How can a small helical protein grip a surface where hydrophobic strands meet charged loops and exposed backbone? The TNase-like domain of the probable endonuclease LCL3 from Yarrowia lipolytica poses this problem for a 64-residue minibinder. All structures and binding effects here are predictions, not experimental findings.

Target: RTLFGRVTSVGDGDNFHFYHTPGGRLAGWGWLRPYPETNKRGLGKETLHIRLYGVDAPERPHFGRQGQPYGDEALEWLRSYILGRNVRVKLFSPDQYGRIVGGAKVWKLTGRKDVSTEMLKNGWGVKYEGKMGAEFNGKGKLFQKLEDHARKKKIGMFQQ

Starting binder and first incumbent: DIREQVRNMSALMVRFVLEYLRRRDPSDWSDVQRVQFDPLKERLAEYEAEERRERRRRGGRAGQ

This is the structural model for those sequences.
Amino acid sequence: RTLFGRVTSVGDGDNFHFYHTPGGRLAGWGWLRPYPETNKRGLGKETLHIRLYGVDAPERPHFGRQGQPYGDEALEWLRSYILGRNVRVKLFSPDQYGRIVGGAKVWKLTGRKDVSTEMLKNGWGVKYEGKMGAEFNGKGKLFQKLEDHARKKKIGMFQQ
Amino acid sequence: DIREQVRNMSALMVRFVLEYLRRRDPSDWSDVQRVQFDPLKERLAEYEAEERRERRRRGGRAGQ
């Protein structure tokens, strides 16, 4: 199951909200039908909370807990990469926090980019190591190689 | 606090989770999913009733 949408908020380094835009630009979104403003109240009925598949970003501080190093930097990278952009999201499964584990592809000048893959390449994520139904869309070995490369080259959060 | 979690879900989220669960055998549902199922159905009915009320207001002003 795959949906077109536009990213309306990014609150953490590995998840985001998007507004569903059925049929994408071919159905008139962005030239015949206006996109909703980011941060607008009342987006609710057609918005999903997506957790990016196969990766973990550094945790930000919240609820009195101290975050991990580079939490804010990972958030800002993801924001700059996808906020306000059109995405295609493949939906895998719901999680226990009211999110959907999904794979997002965003259009860039160099082609469509898998956001989870690009997080790893740029050193803003690690391969997800949880036991419970981890989804890699067949890319588990690639994700490990990309993380290993970012660590070796000290890219992103792996800088010293 | 399952009811509060479900209350905060979007209509699209509620529909997705219900379809996901209905495609699976109930014996394969997690404990959270088992507790969520009836609240999800209730929440969907609320969204559908709201949509019907909005259609009636518009339809009532524009005729039948």

## Variant 1

Q: What do I2V, M13A and R53A, one in each binder helix, do?

A: Predicted affinity rises, giving a new incumbent. Met13 lay against target Leu48, Gly98 and Ile100, whereas Ala13 only grazes Leu48 and Ile100. Binder Val17 replaces Phe16 against target Pro94. Less bulk may let helix 2 settle better, although the other mutations, which make no lasting contact, could contribute.

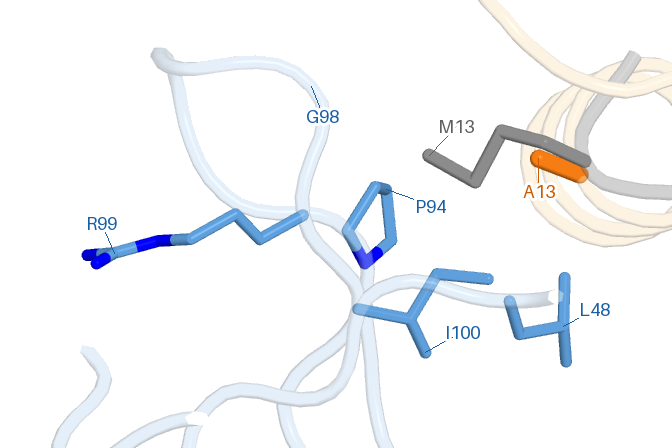
M13A near target Leu48, Gly98 and Ile100, with the old side chain gray, the new orange and target residues blue. Each close-up shows one of several predicted models, with close polar atoms joined by dashes; only those that persist from model to model count as bonds in the text.

## Variant 2

Q: How do A11W, L12T and A13Y fare in helix 2?

A: Computed binding goes down. Thr12 adds hydrogen bonds but loses leucine's packing against target His20 and Glu46. Trp11 stays against target Lys45, and Tyr13 recovers methionine's former contacts. Lost hydrophobic cover or renewed bulk may outweigh these gains.

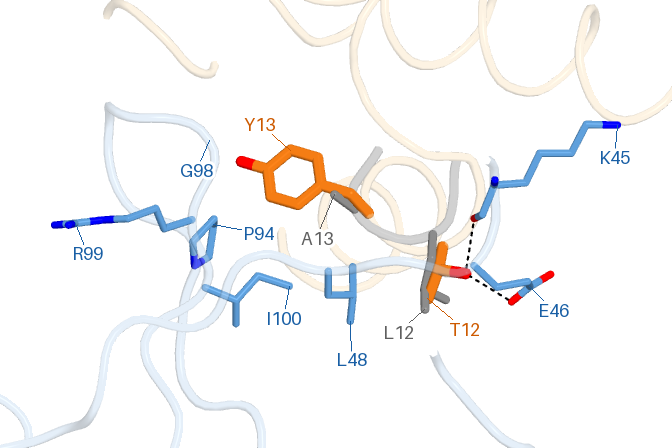
L12T and A13Y near target Lys45, Glu46, Leu48 and Ile100.

## Variant 3

Q: What follows from R23E, a charge reversal in helix 2?

A: Predicted affinity holds about level, so Arg23 stays. Neither side chain steadily touches the target, and new salt bridges elsewhere bring no evident benefit.

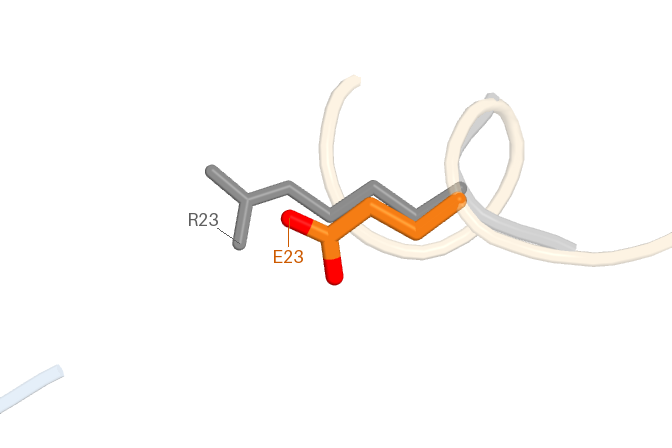
R23E, with no target residue close enough to draw.

## Variant 4

Q: What about Q5R in helix 1, with D38P and P39V in helix 3?

A: Computed binding is essentially unchanged, and the incumbent stands. Like glutamine, Arg5 hydrogen-bonds to the target's Gln96 backbone and rests on its Tyr97. Binder positions 38 and 39 remain outside the interface.

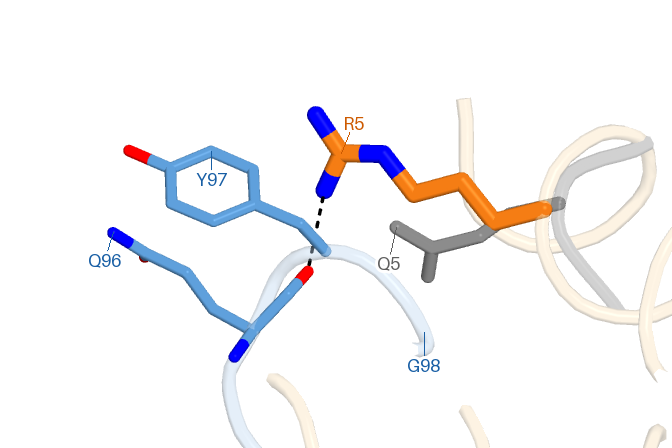
Q5R near target Gln96, Tyr97 and Gly98.

## Variant 5

Q: How do A11W and Y20I in helix 2 combine with Y47T in helix 3?

A: They are expected to reduce affinity. Trp11 and Ile20 keep their predecessors' partners, but Thr47 loses tyrosine's contact with target Lys45, and binder Phe16 shifts off target Ser93 and Ile100. Either loss could matter.

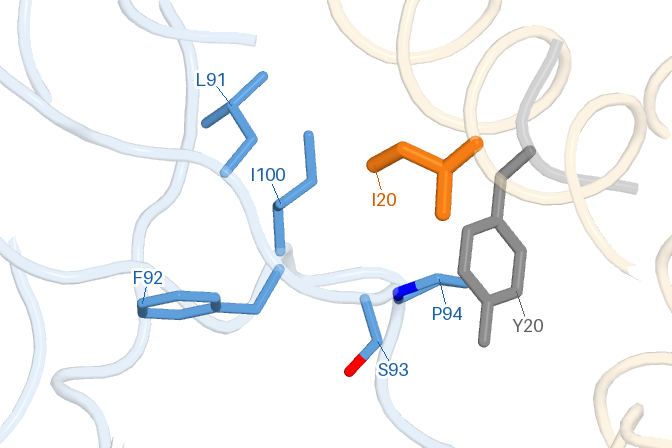
Y20I near target Phe92, Ser93 and Pro94.

## Variant 6

Q: What happens with S10N, in the loop before helix 2, plus L12Y and E50D?

A: Predicted affinity falls. Asn10 adds hydrogen bonds to the target backbone, and Tyr12 bonds to target His20. However, leucine's backbone hydrogen bond to target Lys45 disappears, and binder positions 47 and 50 lose touch with that lysine. The new polar contacts apparently cannot compensate.

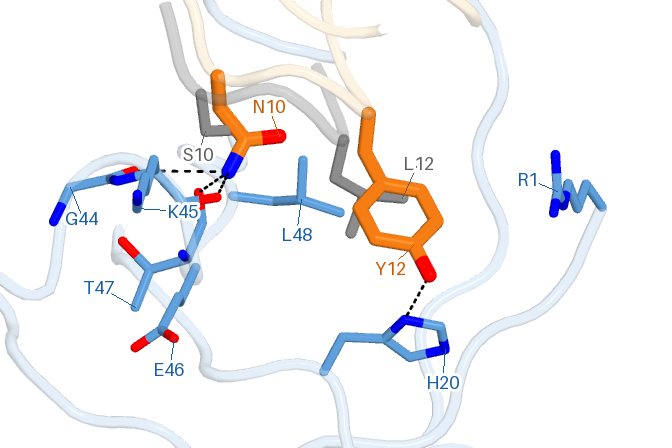
S10N and L12Y near target His20, Gly44, Lys45 and Thr47.

## Variant 7

Q: How does helix 2 respond to L12R, A13V and Y20T?

A: Computed binding drops sharply, and no reliable bound arrangement emerges. Placing a charge where leucine met target Leu48 may be costly, as may removing the ring against target Pro94.

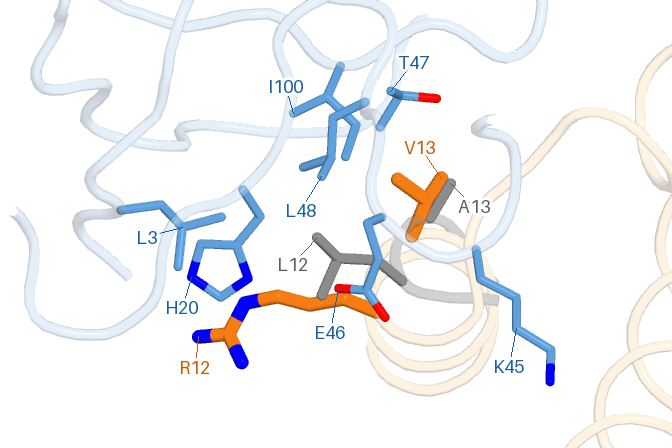
L12R and A13V near target His20, Leu48 and Ile100.

## Variant 8

Q: What does the loop mutation S10R do alone?

A: It is expected to reduce affinity greatly. Ser10 nestled against target Lys45 and hydrogen-bonded to the target's Thr47 backbone. With arginine, the binder cannot be placed confidently. The long, charged side chain may not fit this close approach to a lysine.

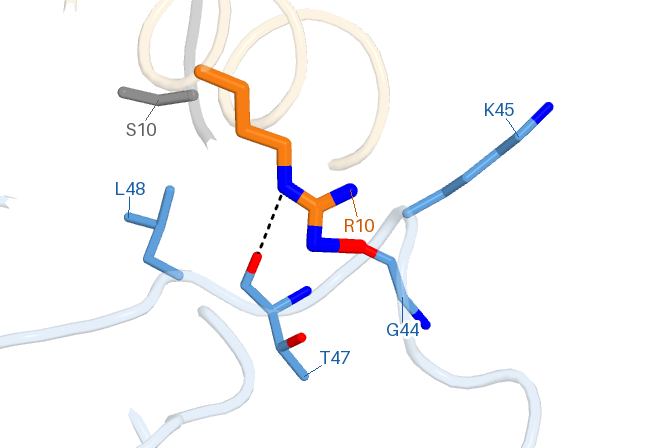
S10R near target Gly44, Lys45 and Thr47, with the old binder laid onto the new pose.

## Variant 9

Q: What results from Q5T in helix 1, Y20W in helix 2 and R61P in the tail?

A: Computed binding goes up, and this becomes the incumbent. Trp20 retains tyrosine's packing against target Ser93 and Pro94 and adds a hydrogen bond to the target's Phe92 backbone. Thr5 keeps target Tyr97 but loses the bond to Gln96, while binder Met9 now reaches target Gly98. Position 61 stays uninvolved. The indole, a broad ring with an NH donor, is a plausible but unisolated cause.

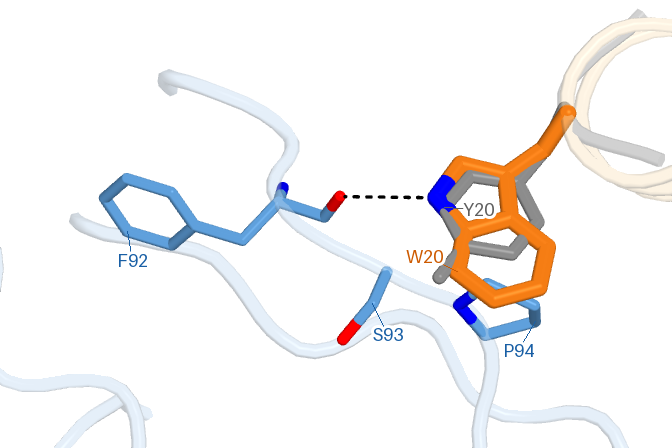
Y20W near target Phe92, Ser93 and Pro94.

## Variant 10

Q: What is the effect of E50Q, which removes a charge from helix 3?

A: Predicted affinity hardly moves, so Glu50 is retained. Its salt bridge with target Lys45 gives way to a glancing contact, suggesting that the ion pair contributes little.

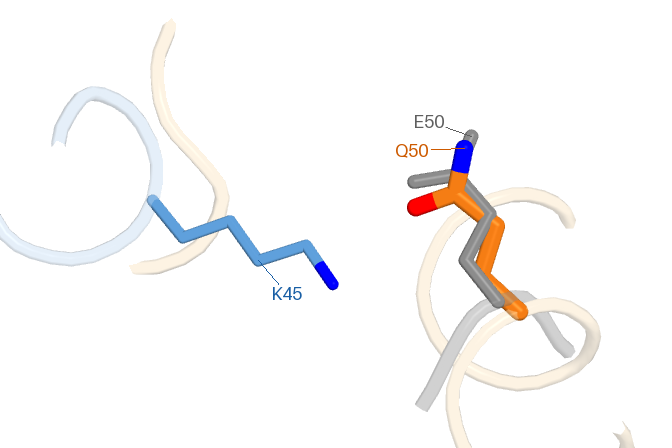
E50Q near target Lys45.

## Variant 11

Q: F16I swaps a ring for a branched side chain in helix 2. What follows?

A: The mutation is expected to enhance affinity and is carried forward. Ile16 keeps target Leu91 and Ile100 as partners and exchanges polar Ser93 for nonpolar Leu48, probably a better hydrophobic fit. Binder Arg15 also gains a salt bridge with target Glu46, and binder Ala11 a backbone hydrogen bond with target Lys45.

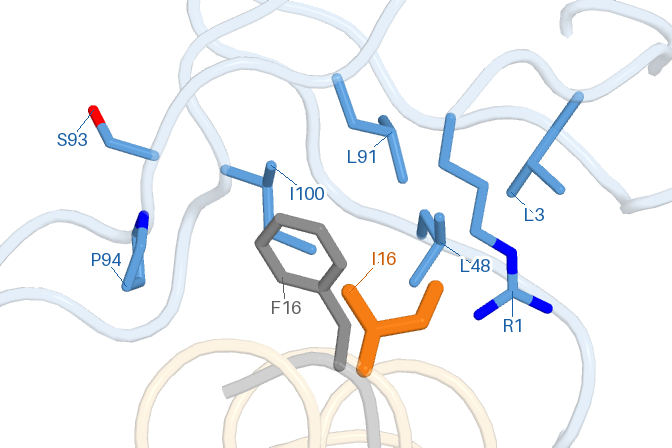
F16I near target Leu48, Leu91, Ser93 and Ile100.

## Variant 12

Q: What do L12I, A13Q and I16A do along one face of helix 2?

A: Predicted affinity falls steeply, leaving no trustworthy pose to interpret. Alanine is probably too short to cover target Leu48, Leu91 and Ile100, though altered branching at binder position 12 or polar bulk at 13 could also hurt.

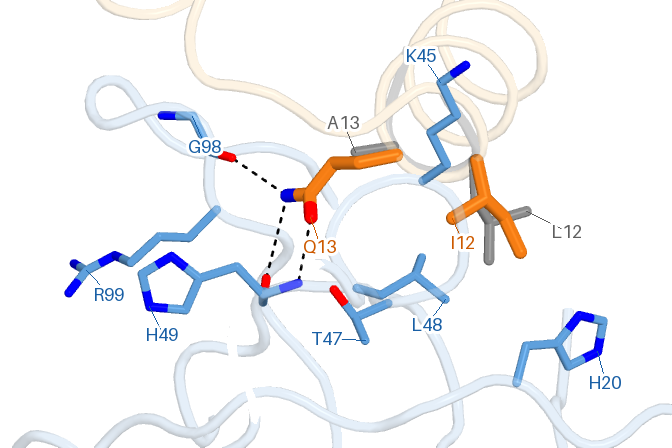
L12I and A13Q near target His20, Lys45 and Leu48.

## Variant 13

Q: How do T5S and R7Q in helix 1 fare with R15E in helix 2?

A: Computed binding goes far down. Ser5 still touches target Tyr97, and position 7 remains uninvolved. Glu15 loses arginine's salt bridge to target Glu46, and the hydrogen bonds from binder Ala11 and Trp20 vanish too. Repulsion between the glutamates may unsettle the helix, but R15E is not tested alone.

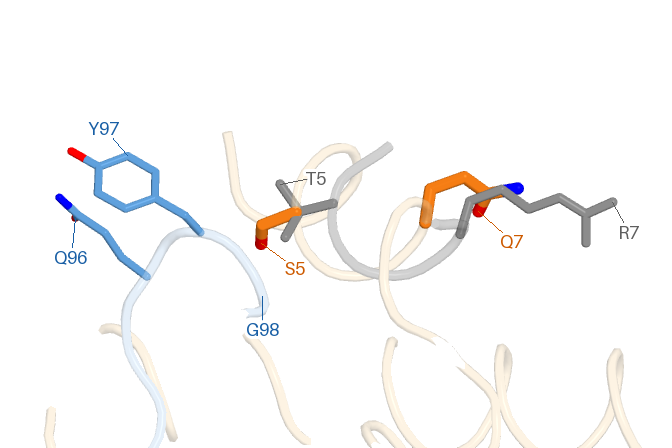
T5S and R7Q near target Gln96, Tyr97 and Gly98.

## Variant 14

Q: What comes of L12N, I16V and W20Y, on successive turns of helix 2?

A: A large fall in affinity is predicted, with no dependable docking. All three side chains shrink and position 12 turns polar, which plausibly weakens packing across the target's strands.

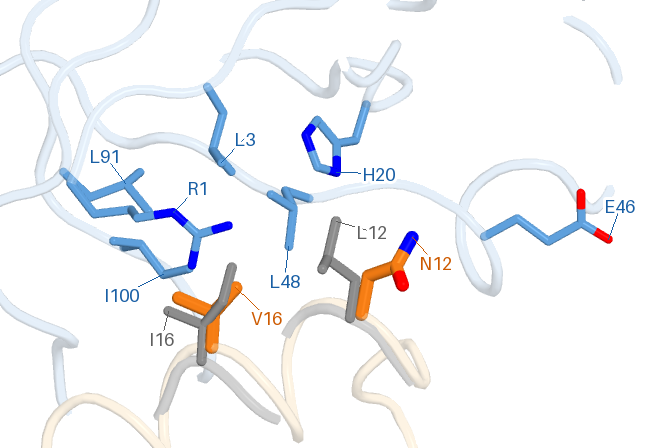
I16V and L12N near target His20, Leu48, Leu91 and Ile100.

## Variant 15

Q: What if T5S accompanies I16F and W20Y, which restore the starting aromatics?

A: Predicted affinity falls, and the incumbent stays. Ser5 loses target Tyr97, Phe16 trades target Leu48 for Ser93, and Tyr20 lacks the bond to target Phe92. Salt bridges from binder Arg15 and Glu19 also disappear. This fits a reversal of the earlier gains, without separating their contributions.

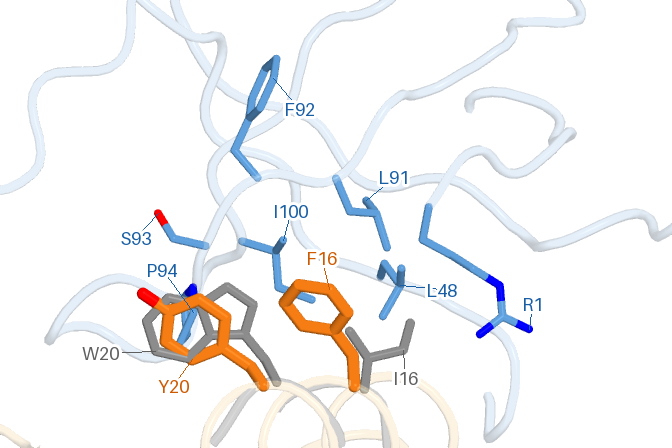
I16F and W20Y near target Leu48, Phe92, Ser93 and Pro94.

## What the target wants

The best design is variant 11, which carries I2V, Q5T, M13A, F16I, Y20W, R53A and R61P. Its computed binding is far better than the starting binder's, and its interface is modelled with moderate confidence.

Final binder: DVRETVRNMSALAVRIVLEWLRRRDPSDWSDVQRVQFDPLKERLAEYEAEERAERRRRGGPAGQ

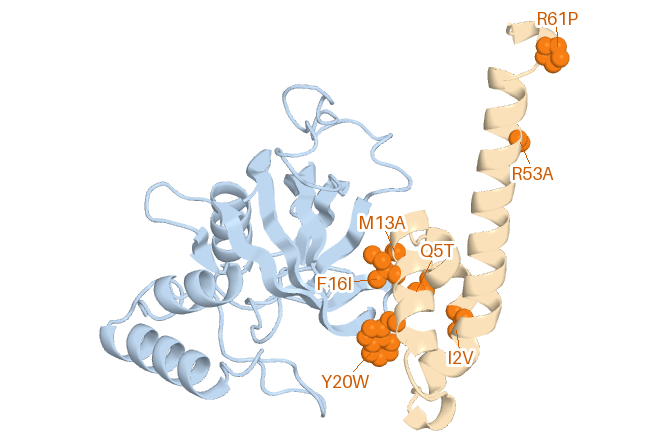
The final complex, with the target pale blue, the binder pale orange and side chains that differ from the start as orange spheres.

The predictions favor a hydrophobic face on binder helix 2: Leu12 against target His20 and Leu48, Ile16 against target Leu48, Leu91 and Ile100, and Trp20 over target Ser93 and Pro94, bonded to the Phe92 backbone. Of these, only isoleucine's advantage over phenylalanine is shown in isolation. Small Ala13 appears to suit the space between them.

At the target's charged loop, the predictions favor compact, polar Ser10, backbone hydrogen bonds from Ala11 and Leu12 to target Lys45, and probably a positive residue at position 15 facing target Glu46. The charge changes tried at binder positions 23 and 50 matter little on their own.

The predictions argue against arginine at position 10 and, from combined mutations only, against replacing Leu12, enlarging Ala13, shrinking Ile16 or making position 15 acidic. Extra hydrogen bonds appear to be a poor trade when they cost existing packing.